# Editing a minibinder against an EthD domain-containing protein

Target, an EthD domain-containing protein: MIKLIIAIKRKSNFTQEEFREYLSTTHAKLVRECPASQKFVRKYVQSYTLPIGIDGRQLDTSSQGFDAASELWFDTTEDMRSFFFNPDYLANVRPDESKFSDMEHCVFFVTEERQII

Starting minibinder: GKFEFTDKDRQKFIDFYAENPLDFFSLFEKAAENVLERMGFEDILELTPEQRKEFKTKFLEELDKLVDEYYKSQ

Predicted complex (target, then binder):
């Protein structure tokens, strides 16, 4: 089993609240309804950045860094490739991502988990 | 129409993305804009389920065309 992590930078014309609403409702619906998601994606989680540092302090300038992380689990790297290059995903989900996401500043990691605790 | 998204089409997009990941995103945006404009819409969310089936066919054909044009201009 593998996990894709997508660190997302929102487009500058979205507030954090607008971004959270759009990604978790409108865009999530497109992903959920896509037949390719039901076939290849085993788990999908969205994590939203809080304006809080690791020391527990409120961050004064939270506009830097990423606004969310999306995590998608697949059985294999082949299933991940089959999902992202599936015609339903390509046509109906991928074009919507450009509306809320600054694609040039998003980062993609393909990972293998090792549970430590 | 008689549209088929083949394994060759998929591999072509995979290969393009591997070589040109940022330009692939740009071609996606251009392909979607071109097809939506031809269909008379600005946004895929405006489309009915039946119109999304039409969009899917036309979008994939347009993306294929733009990839070919990209390599001609290189």
């Amino acid at each position: 089993m593998i996990k894709l992590i997508i660190a997302i930078k929102r487009k500058s014309n979205f507030t954090q609240e607008e971004f959270r609403e759009y990604l978790s409702t409108t865009h999530a619906k497109l992903v959920r309804e896509c037949p390719a998601s039901q076939k290849f994606v085993r788990k999908y989680v969205q994590s939203y950045t809080l304006p809080i540092g690791i020391d527990g302090r409120q961050l004064d300038t939270s506009s830097q860094g990423f606004d969310a992380a999306s995590e998608l689990w697949f059985d294999t790297t082949e299933d991940m490739r089959s999902f992202f290059f599936n015609p339903d995903y390509l046509a109906n989900v991928r074009p919507d991502e450009s509306k809320f996401s600054d694609m040039e500043h998003c980062v993609f990691f393909v990972t293998e988990e090792r549970q430590i605790i | 129409g008689k549209f088929e998204f083949t394994d060759k089409d998929r591999q072509k997009f995979i290969d393009f993305y591997a070589e040109n990941p940022l330009d692939f995103f740009s071609l996606f945006e251009k392909a979607a804009e071109n097809v939506l404009e031809r269909m008379g819409f600005e946004d895929i969310l405006e489309l009915t389920p039946e119109q999304r089936k039409e969009f899917k066919t036309k979008f994939l054909e347009e993306l294929d065309k733009l990839v070919d044009e990209y390599y001609k201009s290189q």

All structures and binding effects here were predicted by computation, not measured in experiments.

## Round 1: L22R, F25V, R52S, L60V

With L22R, F25V, R52S and L60V, predicted affinity was lower than for the starting design, which remained the template, the best design so far. Binder F25 had rested against target R94 and M103, and binder L60 against target P87 and L90. Shorter valines may have left gaps, but the variant could not be placed reliably.

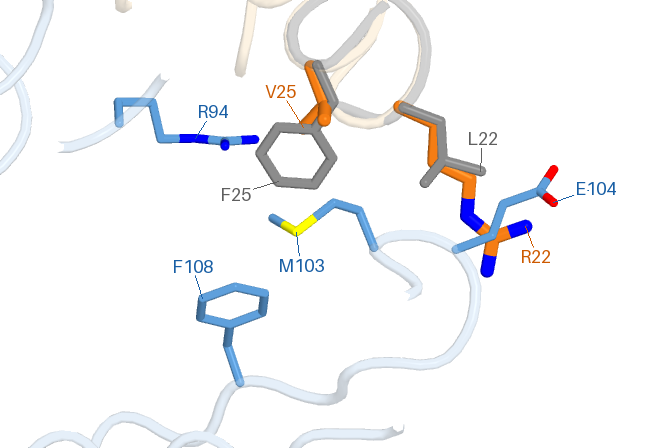
F25V and L22R are overlaid on the template's pose near target R94, M103 and E104, with old side chains gray, new ones orange and target residues blue. Each close-up shows one of several predicted models, with close polar atoms joined by dashes; the description keeps to bonds found in a majority of the models.

## Round 2: F13I, D43Q, K56N, F59Y

Computed binding went down with F13I, D43Q, K56N and F59Y. Binder D43 and K56 had formed salt bridges with target K99 and D88, respectively. Neutral amides cannot supply those charges, though an uncertain pose left the cause open.

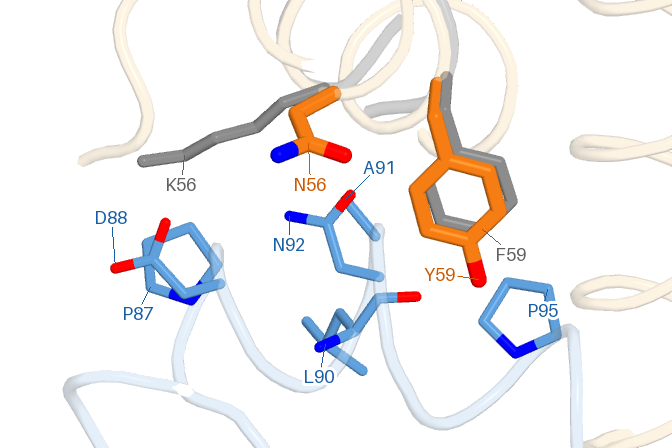
K56N and F59Y are superimposed on the template near target D88, L90 and A91.

## Round 3: F24V, D43E, I44E, R52N

The variant carrying F24V, D43E, I44E and R52N ranked lower. Its binding geometry was unresolved. Shrinking binder F24 may have cost contact with target F85, while I44E put a negative charge where the binder's loop had grazed target D96.

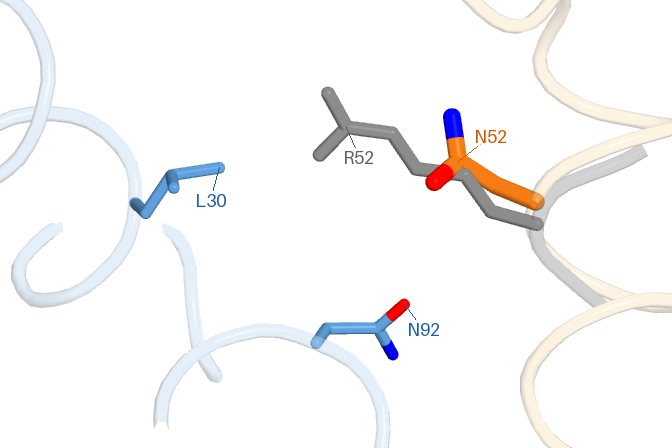
R52N is shown in the template's pose beside target L30 and N92.

## Round 4: F5W, R52L, K56V, L60M

Together, F5W, R52L, K56V and L60M weakened the modelled interaction. Binder F5, K56 and L60 had all touched target P87, so changing them at once may have spoiled the fit around that proline. No dependable pose emerged.

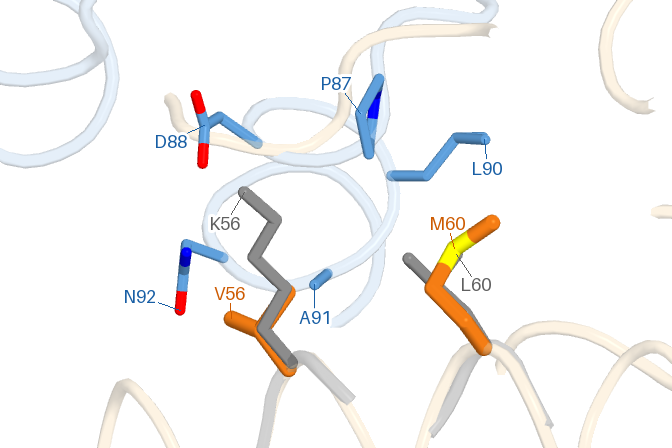
K56V and L60M are overlaid on the template near target P87, D88 and L90.

## Round 5: I14V, L22Y, K56D, L60F

The design with I14V, L22Y, K56D and L60F was predicted to bind worse. K56D reversed the charge that helix 3 of the binder had presented to target D88. Repulsion was plausible, although the new contacts could not be established.

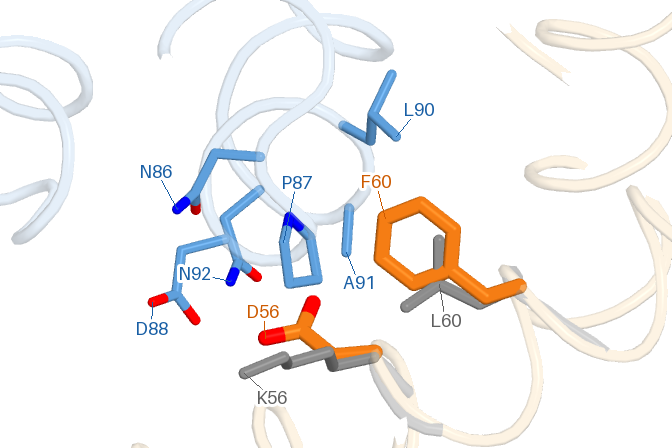
K56D and L60F are drawn in the template's pose near target P87, D88 and L90.

## Round 6: F5H, E29Y, K56G

Predicted affinity was lower after F5H, E29Y and K56G. Glycine removed the side chain paired with target D88 and may have loosened the binder's third helix. With the placement uncertain, the fit of tyrosine beside target S98 was unknown.

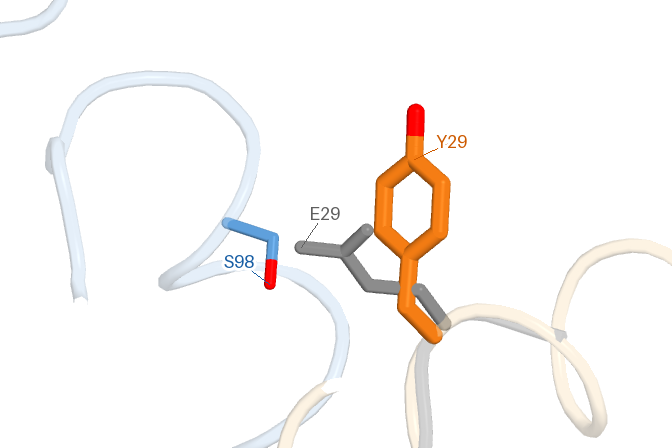
E29Y is superimposed on the template beside target S98.

## Round 7: F5Y, R10Q, F28T

With F5Y, R10Q and F28T, computed binding went up sharply, and this variant became the template. In the binder's opening loop, Y5 kept the old ring's contacts with target P87 and L90 and added a hydrogen bond to the backbone of target F85. Binder Q10 lay against target F85, as the arginine had.

On the binder's second helix, T28 gave up contact with target L90 but hydrogen-bonded to target R94, while binder F24 now reached that leucine. Both new hydroxyl groups thus sat beside polar partners, a likely source of the gain, though no edit was tested alone.

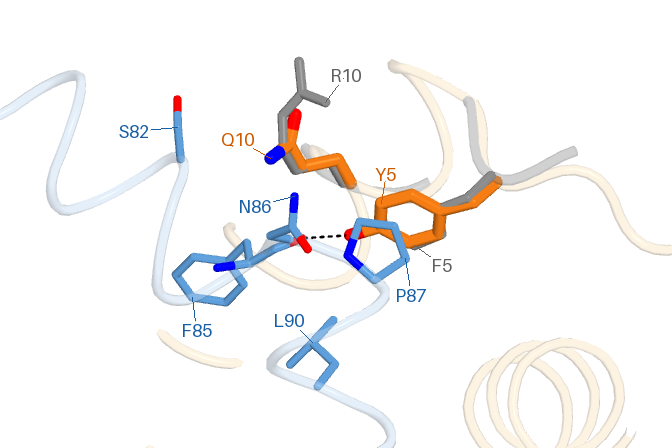
F5Y and R10Q are shown with target F85, P87 and L90.

## Round 8: F25K, E29L, L45Y

The modelled interaction became much weaker with F25K, E29L and L45Y. The template's F25 had touched target R94, M103 and F108, whereas lysine reached only M103. Binder T28 also lost its hydrogen bond to target R94. The other edited positions kept their partners, which made the missing ring the leading suspect.

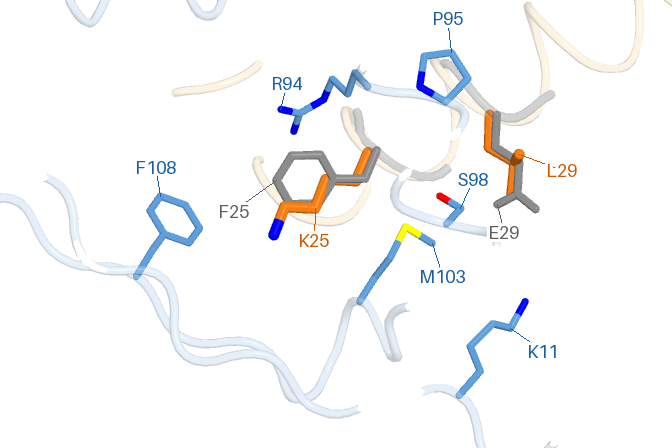
F25K and E29L appear with target R94, S98, M103 and F108.

## Round 9: E29Q, I44L, F59W

Combining E29Q, I44L and F59W gave far lower predicted affinity. Binder Q29 gained a hydrogen bond to target S98, and binder W59 still met target L90, A91 and P95. However, binder F13 lost target L90, and binder T28 its hydrogen bond to target R94. The bulkier tryptophan may have shifted the interface.

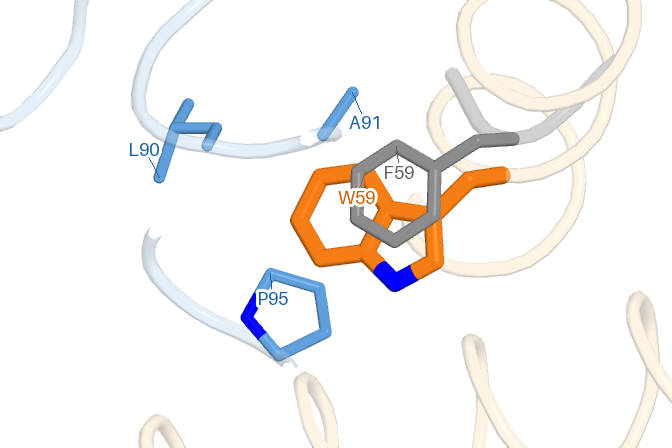
F59W is shown beside target L90, A91 and P95.

## Round 10: F13Y, I44E, F55N, K56E

F13Y, I44E, F55N and K56E produced a design that ranked lower. Binder E56 faced target D88 with a like charge in place of a salt bridge. Binder E44 took over the bridge to target K99 from binder D43, but sat near acidic target D96. Binder N55 gained a hydrogen bond to target N92, apparently too little to offset these repulsions and the loss of binder T28's hydrogen bond.

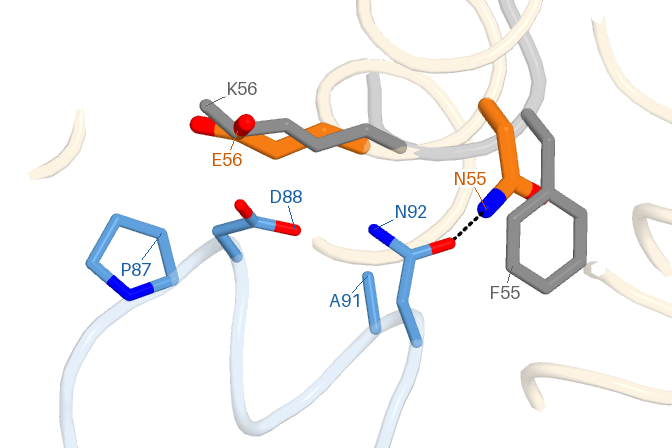
K56E and F55N are drawn with target D88, A91 and N92.

## Round 11: Q10Y, L22D, F59L

Computed binding fell with Q10Y, L22D and F59L. Binder L59 kept target A91 but lost target L90 and P95, and binder position 22 lost target E104. Gains elsewhere, including binder Y10 reaching target S82, seemingly did not compensate.

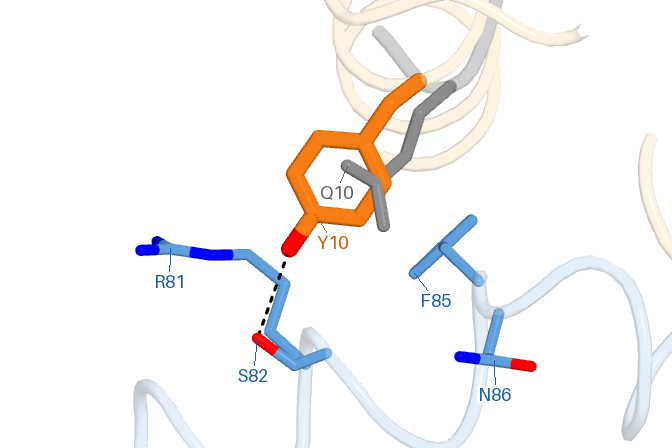
Q10Y appears beside target S82 and F85.

## Round 12: Y5F, Q10D, D43I, F55V

After Y5F, Q10D, D43I and F55V, the design was predicted to bind far worse. The edits removed the hydroxyl that had bonded to the backbone of target F85 and the charge paired with target K99. Either loss could have mattered, but there was no trustworthy pose to inspect.

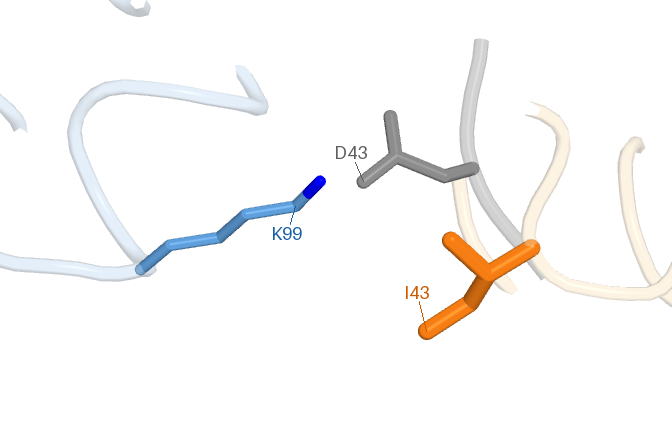
D43I is overlaid on the template next to target K99.

## Round 13: P21R, F24W, E29D, D43S

Predicted affinity was higher with P21R, F24W, E29D and D43S, and all four entered the template. Binder E29 had simply rested against target S98. The shorter D29 hydrogen-bonded to it and formed a salt bridge with target R94, while binder W24 preserved contact with target F85 and L90.

Binder S43 gave up the bridge to target K99, binder R21 had no lasting partner, and some contact with target L90 and E104 disappeared. The aspartate's new bonds may have outweighed those losses, although its effect was not isolated.

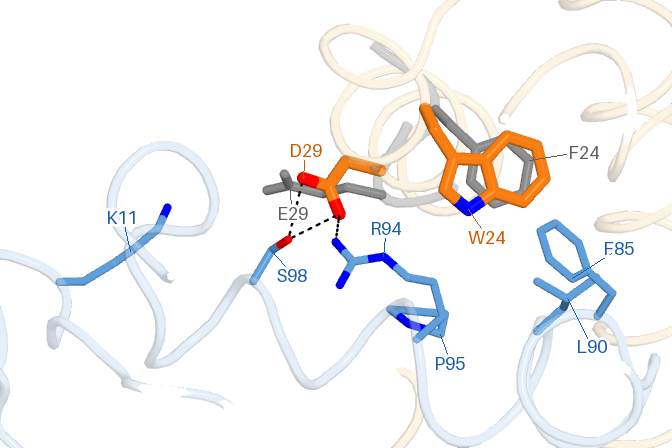
E29D and F24W are shown with target F85, L90, R94 and S98.

## Round 14: F13W, Y17H, F25D, F59D

The modelled interaction weakened greatly with F13W, Y17H, F25D and F59D. Binder F25 and F59 had covered largely nonpolar surfaces, including target M103, F108, L90 and A91. Burying aspartates there would probably be costly, though the variant's position remained unclear.

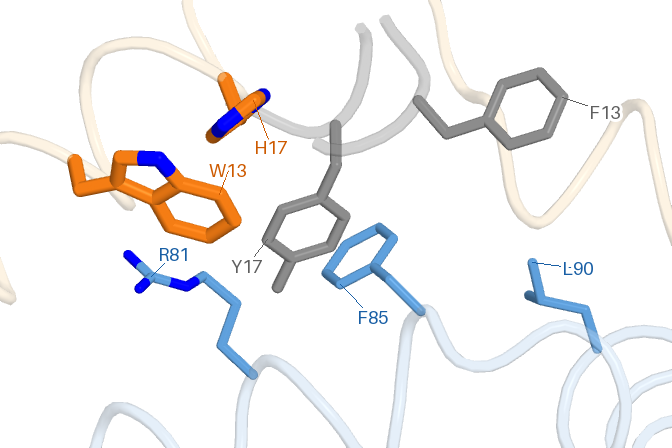
F13W and Y17H are superimposed on the template near target R81, F85 and L90.

## Round 15: S43W, I44L, F55R, K56M

With S43W, I44L, F55R and K56M, the design ranked far lower. It could not be positioned with confidence. Arginine replaced a ring that had touched target A91 and P95, and methionine removed the charge facing target D88, suggesting a chemical mismatch at both sites.

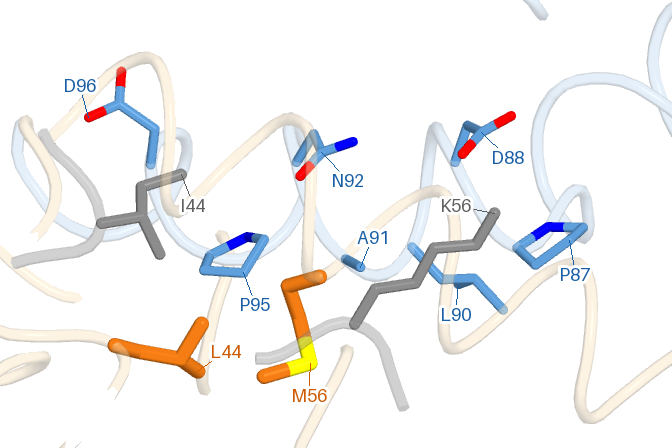
I44L and K56M are drawn in the template's pose near target D88, A91 and N92.

## Round 16: I14K, F25E, A32G, S43N

I14K, F25E, A32G and S43N sent computed binding steeply down. Binder E25 formed a salt bridge with target R94 but abandoned target M103 and F108. Binder G32 lost target P95, and binder K14 brought positive charge close to target R81. The new bridge apparently could not pay for the lost packing and added repulsion.

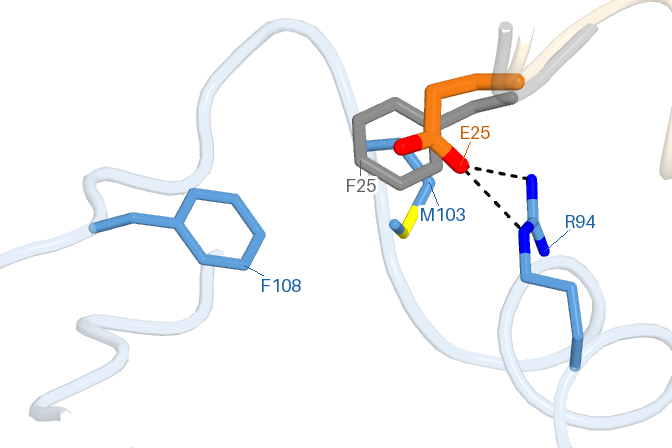
F25E appears with target R94, M103 and F108.

## Round 17: D23E, S26K, E42S

Predicted affinity was essentially unchanged by D23E, S26K and E42S, so the template was kept. None of these binder positions had consistently touched the target. Binder K26 now formed a salt bridge with target E104, and binder L22 regained contact there. The contacts did not explain why no benefit followed.

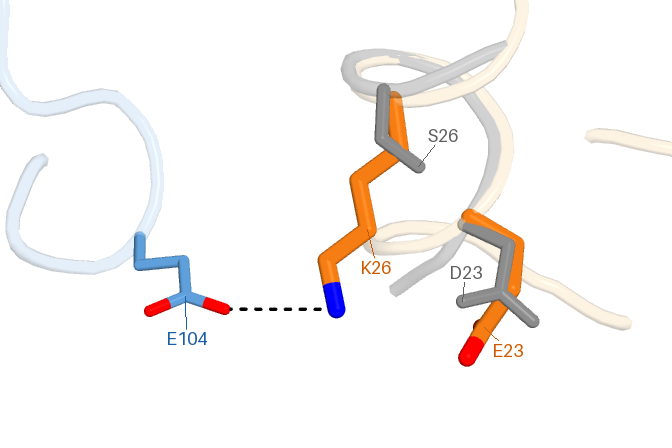
S26K and D23E are shown with target E104.

## The final design

The best design came from round 13 and was predicted to bind far better than the start, with a confidently modelled interface. It combined F5Y, R10Q and F28T with P21R, F24W, E29D and D43S.

Final sequence: GKFEYTDKDQQKFIDFYAENRLDWFSLTDKAAENVLERMGFESILELTPEQRKEFKTKFLEELDKLVDEYYKSQ

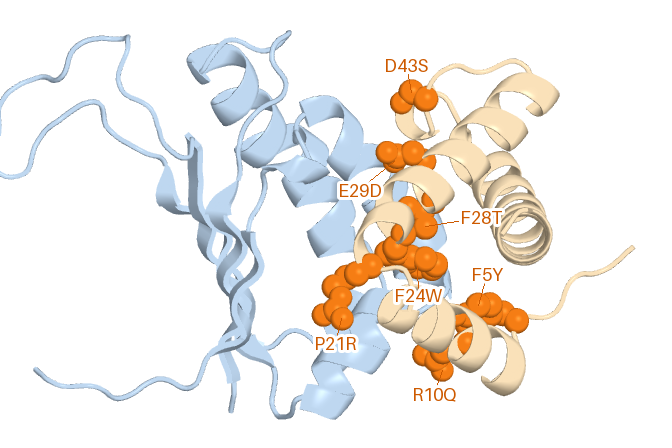
The whole final complex is shown with the target pale blue, the binder pale orange and side chains that differ from the start as orange spheres.

## What this target wants from a binder

The predictions favored nonpolar coverage of target F85, P87, L90, A91 and P95, supplied mainly by aromatic rings at binder positions 5, 13, 17, 24, 55 and 59, with binder F25 extending to target M103 and F108. They also favored well-placed polar groups on the binder: Y5 for the backbone of target F85, T28 for target R94, D29 for target R94 and S98, and K56 for target D88.

Because edits came in groups, these preferences were inferences. Still, every variant that replaced binder F25, K56 or F59 ranked lower, as did those seen to lose binder T28's hydrogen bond. The predictions argued against swapping interface rings for charges, putting like charges beside target R81, D88 or D96, and assuming that an extra salt bridge would help.